# Side-chain swaps in an antibody Fv designed against a Zymomonas monooxygenase

The binder covered a largely helical surface of the antibiotic biosynthesis monooxygenase from Zymomonas, where exposed hydrophobic side chains lay among amides, a histidine and charged groups. All structures and effects described here were computed with a predictive model, and none was measured.

Target sequence: MPNKKEYKTVVAVIHALPQYDDEVEKGLSDLAIQVRAEPGNVTFMPYRNVSESHSYIVYEIYQNETAFLQHVNAHYTRAFNKMLETAAKGGKSQVLEVSDIL

Starting antibody Fv: VH: EVQLVQSGAEVKKPGASVKVSCKASGYTFDLYFIHWVRQAPGQGLEWIGGILPEFRSQIYRRKFQGRVTMTADTSTSTVYMELSSLRSEDTAVYYCARLELFEEDYWGQGTLVTVSS VL: DVQVTQSPSSLSASVGDRVTITCRSSQSNSEVPPFKPISWYLHKPGKAPQLLIYEASKRASGVPDRFSGSGSGTDFTLTISSLQPEDFATYYCMQLYLGEYTFGQGTKVEIK

The predicted pose of the binder on its target:
């Protein structure tokens, strides 16, 4: 079989509660610094959704499934997700695994 | 109210496999890693790996890669750890745990696995 | 490969003594400050490990004030300010690095 990279690509959506919007944005900025230093992270790009207030989208690529789980279990990721329990609608991010269409 | 309850002690011969269960209660099962940690006689604690039921995905310590399999059954809120090609060095107490970095952990009671000829 | 080394490997002390255990990791999270993913555990034979300290210096729920943690970078310390009879146990530091856990080899504390 031809060698194909098995990148793990995810899109996370976060709906911050209005009173916690600044905390979520700062948390994403701090998180990005940590995640981009991971050997297995290819991309970690947080965005503000301009079509919806207090909505954030994060585009993430990891070298493989193991790298993604190392990220999920990292202390700073778990600290961020714990903050979301209070600061986000539904108490968490919504994570979509995606694949390229090209 | 979080509880992790493990299956009972096992005695195995070298080359066999063992499968230890860990039944979770008191929280939303899918959302948290369950990790496995062991302690062999006269030795320290050793992390084996973990499973996140939501993604049915595992991370294993490299030393155990290829010999360990962790699975989850959401309908019974139970995680299983299977260790194959057992050696005498695998004799240990095996713990499942939710390793929380924020105030408290939750540990199973431990399962003694004895590998002897 | 993360290595976590505790010192001493064992010690003997009397009730009321101040005990200090150190933990050194071969790997720091210092490239991205200032997370301190170091925990301390107490472990007695026949019982599950008990979390004492998380984030290097924060006491876990129900842990007495005599236990404190400190440190940064690669060097961390657990202090027991006044050793009690129930503190006879083996103590482990643990580092979470890149989603994987590494325990120190342990420090056995024996009460004279």
């Amino acid at each position: 079989m031809p060698n194909k990279k098995e990148y793990k690509t995810v899109v996370a959506v976060i709906h911050a509660l209005p009173q916690y919007d600044d905390e979520v944005e700062k948390g994403l900025s701090d998180l990005a610094i940590q995640v981009r230093a991971e050997p297995g992270n290819v991309t970690f790009m947080p965005y503000r959704n301009v079509s919806e207030s207090h909505s954030y989208i994060v585009y993430e690529i990891y070298q493989n499934e193991t790298a993604f789980l190392q990220h999920v279990n990292a202390h700073y990721t778990r600290a961020f997700n714990k903050m979301l329990e209070t600061a986000a609608k539904g108490g968490k991010s919504q994570v979509l695994e995606v694949s390229d269409i090209l | 109210e979080v509880q992790l309850v493990q299956s009972g002690a096992e005695v195995k011969k070298p080359g066999a496999s063992v499968k230890v269960s860990c039944k979770a209660s008191g929280y939303t099962f899918d959302l948290y890693f369950i990790h496995w940690v062991r302690q062999a006689p006269g030795q320290g604690l050793e992390w084996i790996g973990g499973i996140l039921p939501e993604f049915r995905s595992q991370i294993y310590r490299r030393k155990f890669q290829g010999r360990v399999t962790m699975t989850a059954d959401t309908s019974t809120s139970t995680v299983y750890m299977e260790l194959s090609s057992l050696r005498s060095e695998d004799t240990a107490v095996y713990y499942c745990a939710r390793l929380e970095l924020f105030e408290e952990d939750y540990w199973g009671q431990g399962t003694l696995v004895t590998v002897s000829s | 490969d993360v290595q976590v080394t505790q010192s001493p490997s064992s010690l003997s002390a009397s009730v009321g003594d101040r005990v200090t255990i150190t933990c050194r990791s071969s790997q720091s999270n210092s490239e991205v400050p200032p997370f301190k993913p170091i925990s301390w555990y107490l472990h007695k034979p026949g019982k599950a490990p008990q979390l004492l300290i998380y984030e290097a210096s924060k006491r876990a729920s129900g842990v007495p004030d005599r236990f404190s943690g400190s440190g940064s970078g690669t060097d961390f310390t657990l202090t027991i300010s006044s050793l009690q009879p129930e503190d006879f146990a083996t103590y482990y530091c643990m580092q979470l690095y890149l989603g994987e856990y590494t325990f120190g080899q342990g420090t056995k504390v024996e009460i004279k």

Residues were numbered sequentially along each chain, without an antibody numbering scheme. In the starting model, CDR-H1 and CDR-H2 lay against the target helix bearing F68, L69 and V72, while CDR-H3 met target H75, R78 and A79. CDR-L1 spanned target Q34, H75 and Y76, and CDR-L3 formed hydrogen bonds with target Q70, N73 and R78. Each mutant was made from, and compared with, the best design up to that point, called the baseline.

## 1. Heavy F to L at position 102

Swapping F to L at heavy position 102, in CDR-H3, gave a large predicted loss. The phenylalanine had rested against target R78 and A79, and with leucine the model could no longer place the binder reliably. Leucine is also hydrophobic, which suggested that the site favored the size or flat face of a ring, a shape well suited to lying along arginine.

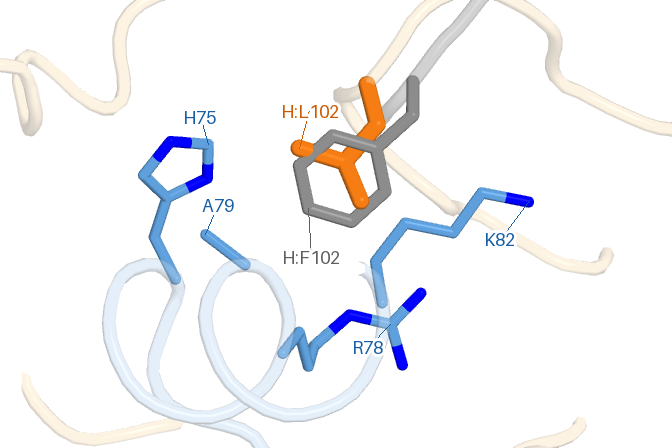
Heavy F to L at position 102, with the old side chain in gray, the new one in orange and target H75, R78, A79 and K82 in blue. The close-ups each come from a single predicted structure, whose polar contacts are dashed; the discussion ignores those that don't recur across predictions.

## 2. Light E to W at position 31

The CDR-L1 swap of E to W at light position 31 was predicted to be deleterious. The glutamate had made no lasting contact, whereas tryptophan lay against target A37 and E38. The heavy chain also gained contacts with target V72, E85 and K92, but light E100 lost its hydrogen bond to target Q70. These distant changes suggested that the bulky ring shifted the whole Fv without improving its fit.

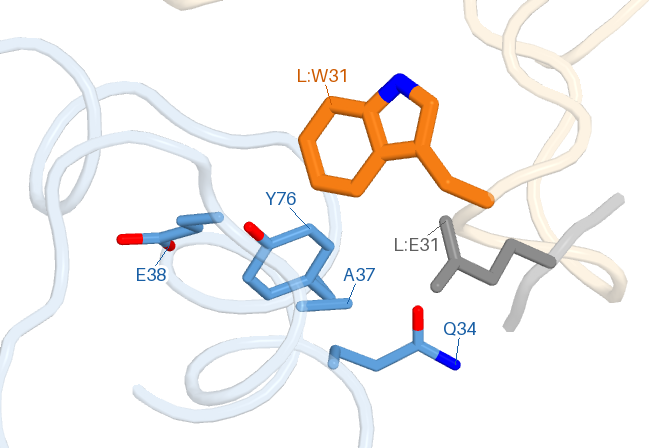
Light E to W at position 31, beside target Q34, A37, E38 and Y76.

## 3. Light F to R at position 35

With F to R at light position 35, the mutant was far less likely to bind, by the model. This CDR-L1 ring had packed against target Q34, H75 and Y76, and the arginine mutant had no dependable pose. A flexible, charged side chain was probably a poor substitute for nonpolar packing beside the target's rings.

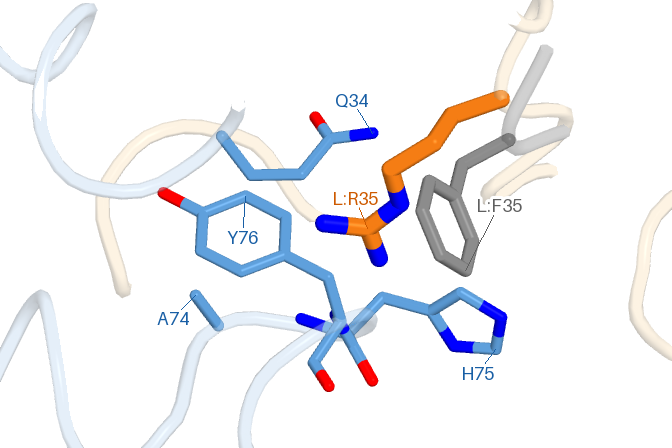
Light F to R at position 35, laid onto the baseline pose near target Q34, A74, H75 and Y76.

## 4. Heavy F to Y at position 55

Changing F to Y at heavy position 55, in CDR-H2, was predicted to be beneficial, and the mutant became the baseline. Both rings packed against target F68. Tyrosine preserved that aromatic pairing and added a hydroxyl that may have suited a partly exposed site, although no new hydrogen bond appeared to explain the gain.

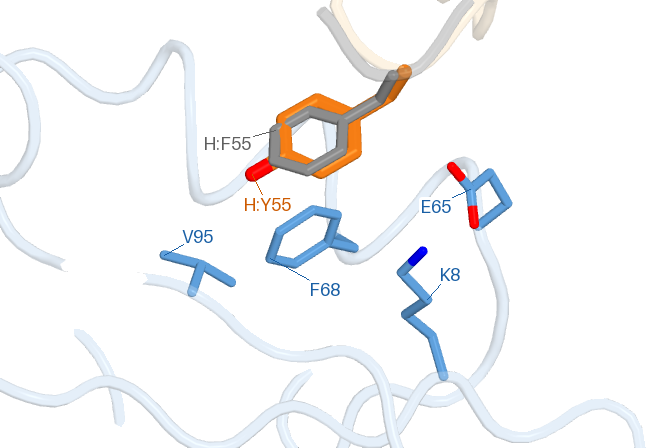
Heavy F to Y at position 55, with target K8, E65, F68 and V95.

## 5. Heavy position 101 and light positions 36 and 37

Together, L to G at heavy position 101, K to G at light position 36 and P to V at light position 37 gave a predicted gain and were carried forward. Heavy L101 had packed against target H75 and R78, which glycine only grazed. Light G36 gave up a marginal contact with target H75, while light V37 kept the proline's packing there.

Nearby, heavy F102 gained contact with target H75, light F35 moved from that histidine to target A37, and light P33 settled against target Q34. Smaller side chains may have let CDR-H3 and CDR-L1 repack around the histidine, but no single swap could be credited.

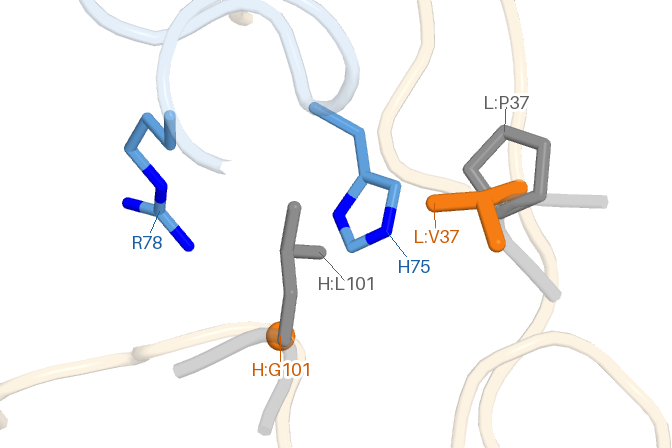
Heavy L to G at position 101 and light P to V at position 37, around target H75 and R78.

## 6. Heavy L to Q at position 31

The mutant with L to Q at heavy position 31, in CDR-H1, was predicted to bind much more weakly. Both side chains merely brushed target K92, so the local contacts did not explain the result. The losses lay across the interface, where light F35 left target E38, light L96 left target H75, and light Y101 lost its hydrogen bond to target N73.

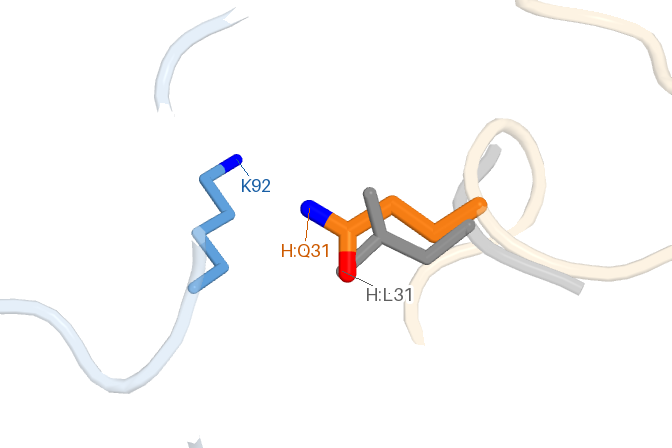
Heavy L to Q at position 31, near target K92.

## 7. Heavy position 52 and light positions 98 and 99

Combining L to V at heavy position 52, L to T at light position 98 and G to M at light position 99 was predicted to be strongly deleterious. Heavy L52 had packed against target L69 and light L98 against target P39, while the light G99 backbone had hydrogen-bonded to target N73. The mutant could not be placed with confidence. Shortening the leucines may have removed packing, and methionine may have crowded a close backbone approach.

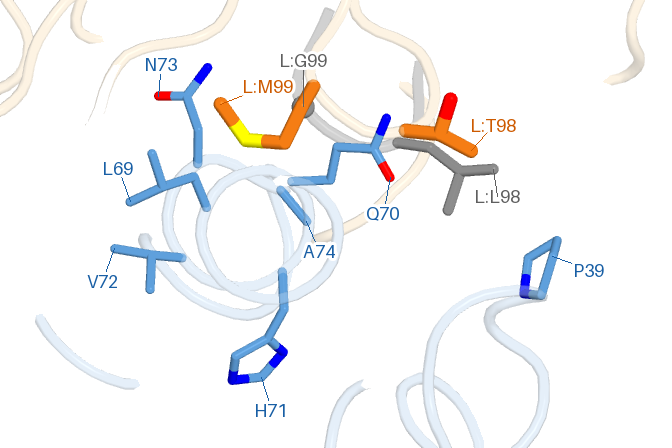
Light G to M at position 99 and L to T at position 98, laid onto the baseline pose near target P39, Q70 and N73.

## 8. Heavy positions 102 and 104 and light position 96

The swaps F to L at heavy position 102, E to F at heavy position 104 and L to D at light position 96 produced a large predicted loss, leaving the pose uncertain. In the baseline, heavy F102 covered target H75, R78, A79 and K82, light L96 touched target H75, and heavy E104 had no stable partner. The swap at heavy position 102 had been damaging alone and might have sufficed here, so the other two could not be judged.

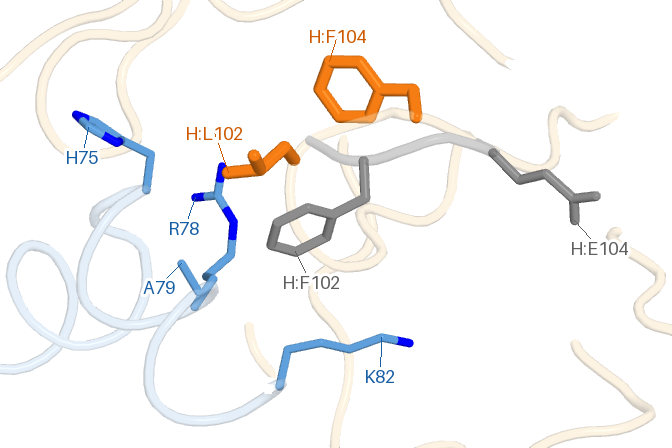
Heavy F to L at position 102 and E to F at position 104, with target H75, R78, A79 and K82.

## 9. Heavy positions 59 and 102 and light position 33

A mutant carrying I to F at heavy position 59, F to N at heavy position 102 and P to N at light position 33 was much less likely to bind, by the model. Heavy I59 had lain against target L69 and Q70, and light P33 against target I33, Q34 and A37. No reliable arrangement emerged after the swaps. Replacing both the proline and the heavy F102 ring with small amides plausibly stripped nonpolar packing from separate parts of the site.

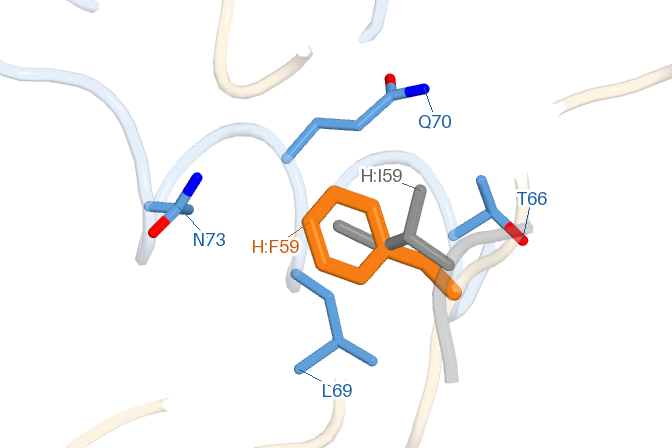
Heavy I to F at position 59, beside target T66, L69, Q70 and N73.

## 10. Heavy E to I at position 100

In CDR-H3, E to I at heavy position 100 was predicted to be strongly deleterious. The backbone hydrogen bond to target R78 survived, so a change in direct contacts did not account for the loss. The glutamate had, however, formed a salt bridge with that arginine in the starting model, and removing a complementary charge was a possible cause.

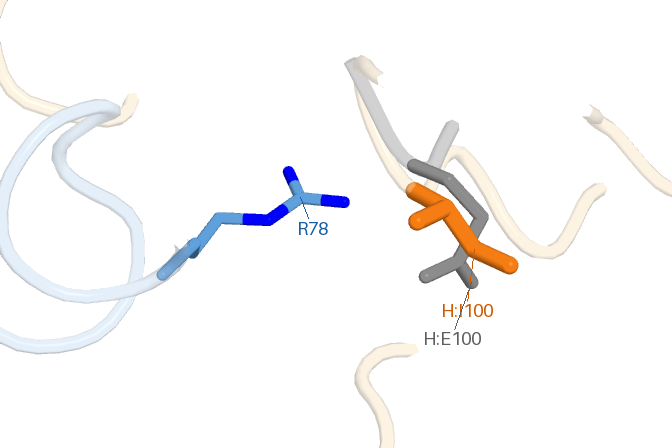
Heavy E to I at position 100, next to target R78.

## 11. Heavy position 55 and light positions 99 and 100

With Y to W at heavy position 55, G to S at light position 99 and E to Q at light position 100, the Fv was predicted to bind far more weakly. Tryptophan kept the contact with target F68 and extended to target K8, V95 and E97. In CDR-L3, serine touched target Q70 but lacked the glycine's backbone hydrogen bond to target N73, and glutamine lacked the glutamate's bond to target Q70. Heavy I59 also parted from target Q70, and light L96 from target H75. Wider packing at the edge apparently did not offset these central losses.

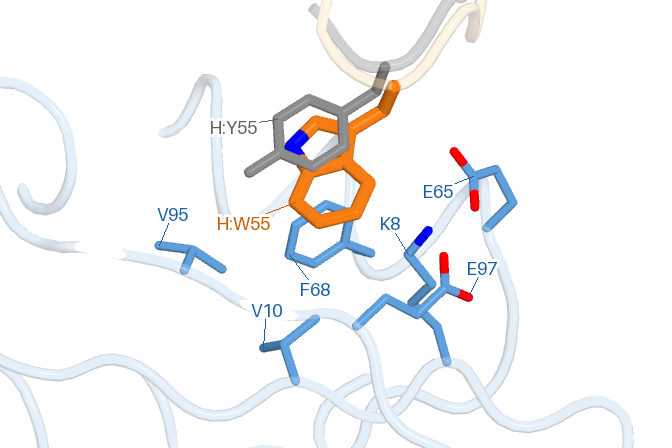
Heavy Y to W at position 55, among target K8, F68, V95 and E97.

## 12. Light positions 55 and 99

Pairing E to N at light position 55 with G to T at light position 99 led to a large predicted loss. Light E55, in CDR-L2, had packed against and hydrogen-bonded to target H75, and the light G99 backbone had bonded to target N73. The model found no convincing pose for the mutant. The shorter, neutral asparagine may have missed the histidine, and branched threonine may not have fitted the space glycine occupied.

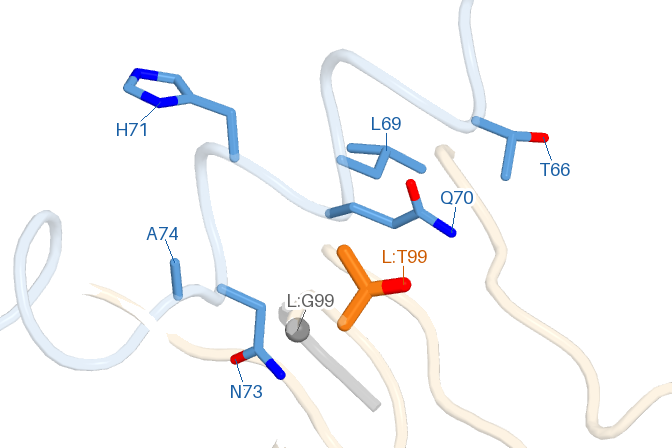
Light G to T at position 99, laid onto the baseline pose near target L69, Q70, N73 and A74.

## 13. Heavy positions 57 and 58

The CDR-H2 mutant with S to G at heavy position 57 and Q to A at heavy position 58 was predicted to bind more tightly and became the baseline. Serine had hydrogen-bonded to target E65 and packed against it and target L69, whereas glycine only skimmed both. Heavy position 58 stayed marginal, near target L69 and now also T66. The contacts did not explain the gain, though a trimmer, more flexible loop might have sat more easily on the helix.

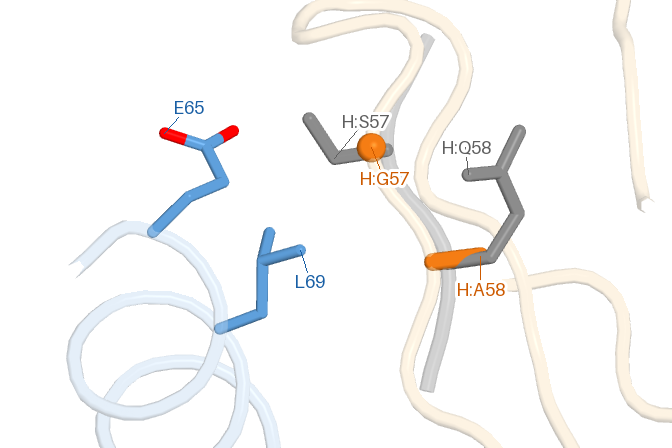
Heavy S to G at position 57 and Q to A at position 58, with target E65 and L69.

## 14. Light F to L at position 35

Swapping F to L at light position 35 was predicted to be neutral, and the baseline kept phenylalanine. Leucine preserved the packing against target A37 and Y76 but gave up target E38, which light L98 picked up. Heavy H35 also gained a hydrogen bond to target N73. Set beside the earlier arginine mutant, this suggested that nonpolar character mattered more here than aromaticity.

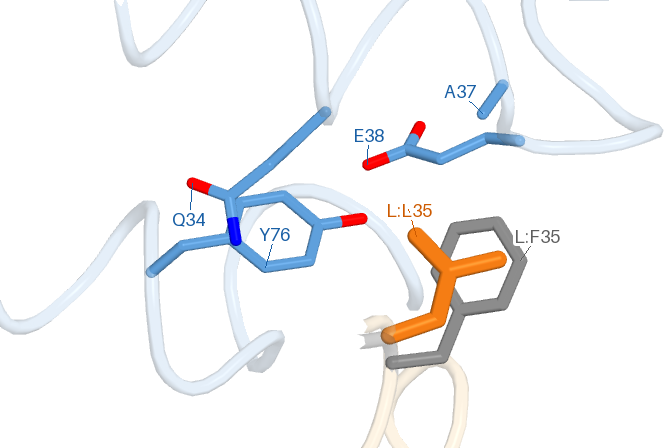
Light F to L at position 35, beside target Q34, A37, E38 and Y76.

## 15. Heavy L to D at position 31

The swap of L to D at heavy position 31 yielded a predicted gain and was retained. Leucine had grazed target K92, and aspartate made no persistent contact. In CDR-L1, light P34 traded a backbone hydrogen bond to target Q34 for packing against target A37, E38 and Y76, while light F35 withdrew from target A37 and Y76. Since glutamine had fared poorly at this position, polarity alone was an unlikely cause. Longer-range attraction to the lysine was possible, although no salt bridge appeared.

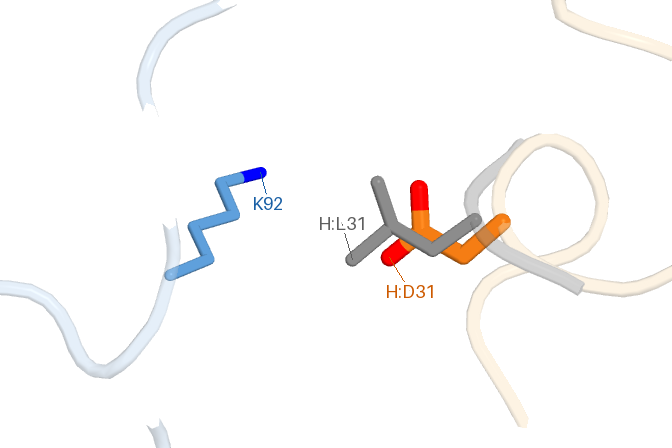
Heavy L to D at position 31, near target K92.

## 16. Heavy positions 57 and 102

Introducing G to E at heavy position 57 and F to Q at heavy position 102 made the Fv far less likely to bind, by the model, and left its placement unresolved. Glutamine removed the ring that had spanned target H75, R78, A79 and K82. Glutamate replaced a glycine lying close to target E65 and L69, and may have added repulsion between like charges.

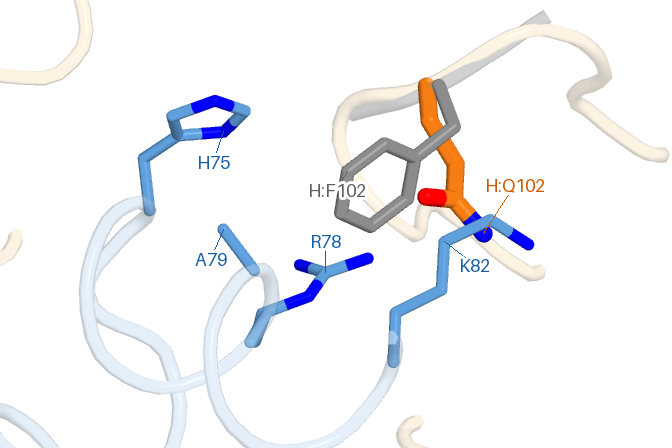
Heavy F to Q at position 102, laid onto the baseline pose near target H75, R78, A79 and K82.

## 17. Light positions 33 and 101

The combination of P to V at light position 33 and Y to S at light position 101 was predicted to be strongly deleterious. Proline had packed against target I33 and Q34, whereas valine met target Q34 and A37. Serine lost the tyrosine's hydrogen bond to target N73, presumably because its hydroxyl could not reach as far. Light P34 also lost its packing against target A37, E38 and Y76, although heavy L52 gained target V72. Either swap could have contributed.

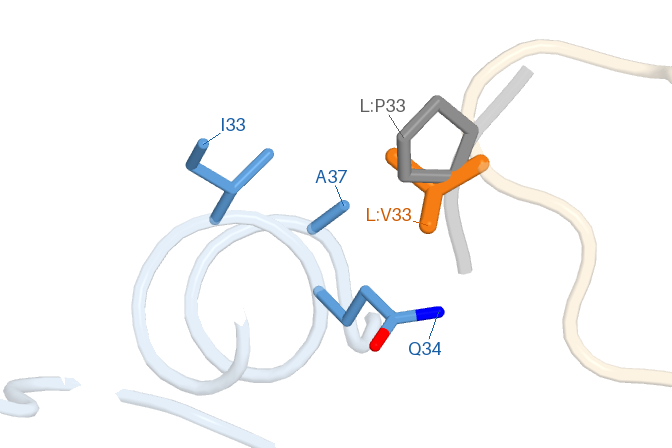
Light P to V at position 33, with target I33, Q34 and A37.

## The resulting design and the target's preferences

The best design was mutant 15, which was far more likely to bind than the starting Fv, by the model. Its heavy chain had acquired D31, Y55, G57, A58 and G101, and its light chain G36 and V37. Its interface was predicted with confidence.

Final antibody Fv: VH: EVQLVQSGAEVKKPGASVKVSCKASGYTFDDYFIHWVRQAPGQGLEWIGGILPEYRGAIYRRKFQGRVTMTADTSTSTVYMELSSLRSEDTAVYYCARLEGFEEDYWGQGTLVTVSS VL: DVQVTQSPSSLSASVGDRVTITCRSSQSNSEVPPFGVISWYLHKPGKAPQLLIYEASKRASGVPDRFSGSGSGTDFTLTISSLQPEDFATYYCMQLYLGEYTFGQGTKVEIK

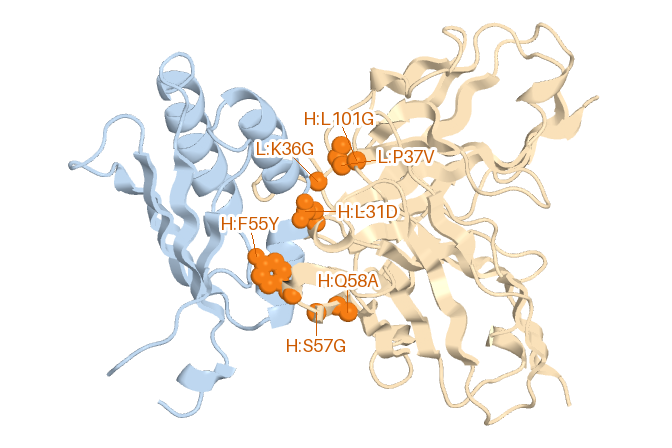
The whole final complex, with the target in pale blue, the binder in pale orange and the side chains that differ from the start as orange spheres.

The predictions favored an aromatic ring at heavy position 102, lying across target H75, R78, A79 and K82, and an acidic side chain at heavy position 100 to pair with target R78. Heavy F33, L52, Y55 and I59 covered the hydrophobic patch around target F68 and L69, with tyrosine preferred to phenylalanine at heavy position 55. Aspartate was the best residue tried at heavy position 31. Small residues at heavy positions 57, 58 and 101 and light position 36 were favored, though only as parts of combined swaps.

On the light chain, the favored design kept G99 and Y101 hydrogen-bonded to target N73, and E100 to target Q70. Light V37, E55 and L96 surrounded target H75, while light P33 and P34 packed along the stretch from target I33 to E38. Light position 35 accepted either phenylalanine or leucine.

The predictions argued against removing the heavy F102 ring or the heavy E100 charge, and against glutamine at heavy position 31, tryptophan at light position 31 or arginine at light position 35. Every mutant that enlarged light G99 also fared much worse, although each carried other swaps. Overall, the model favored preserving the packing and hydrogen bonds around target N73, H75 and R78 over adding bulky contacts at the rim.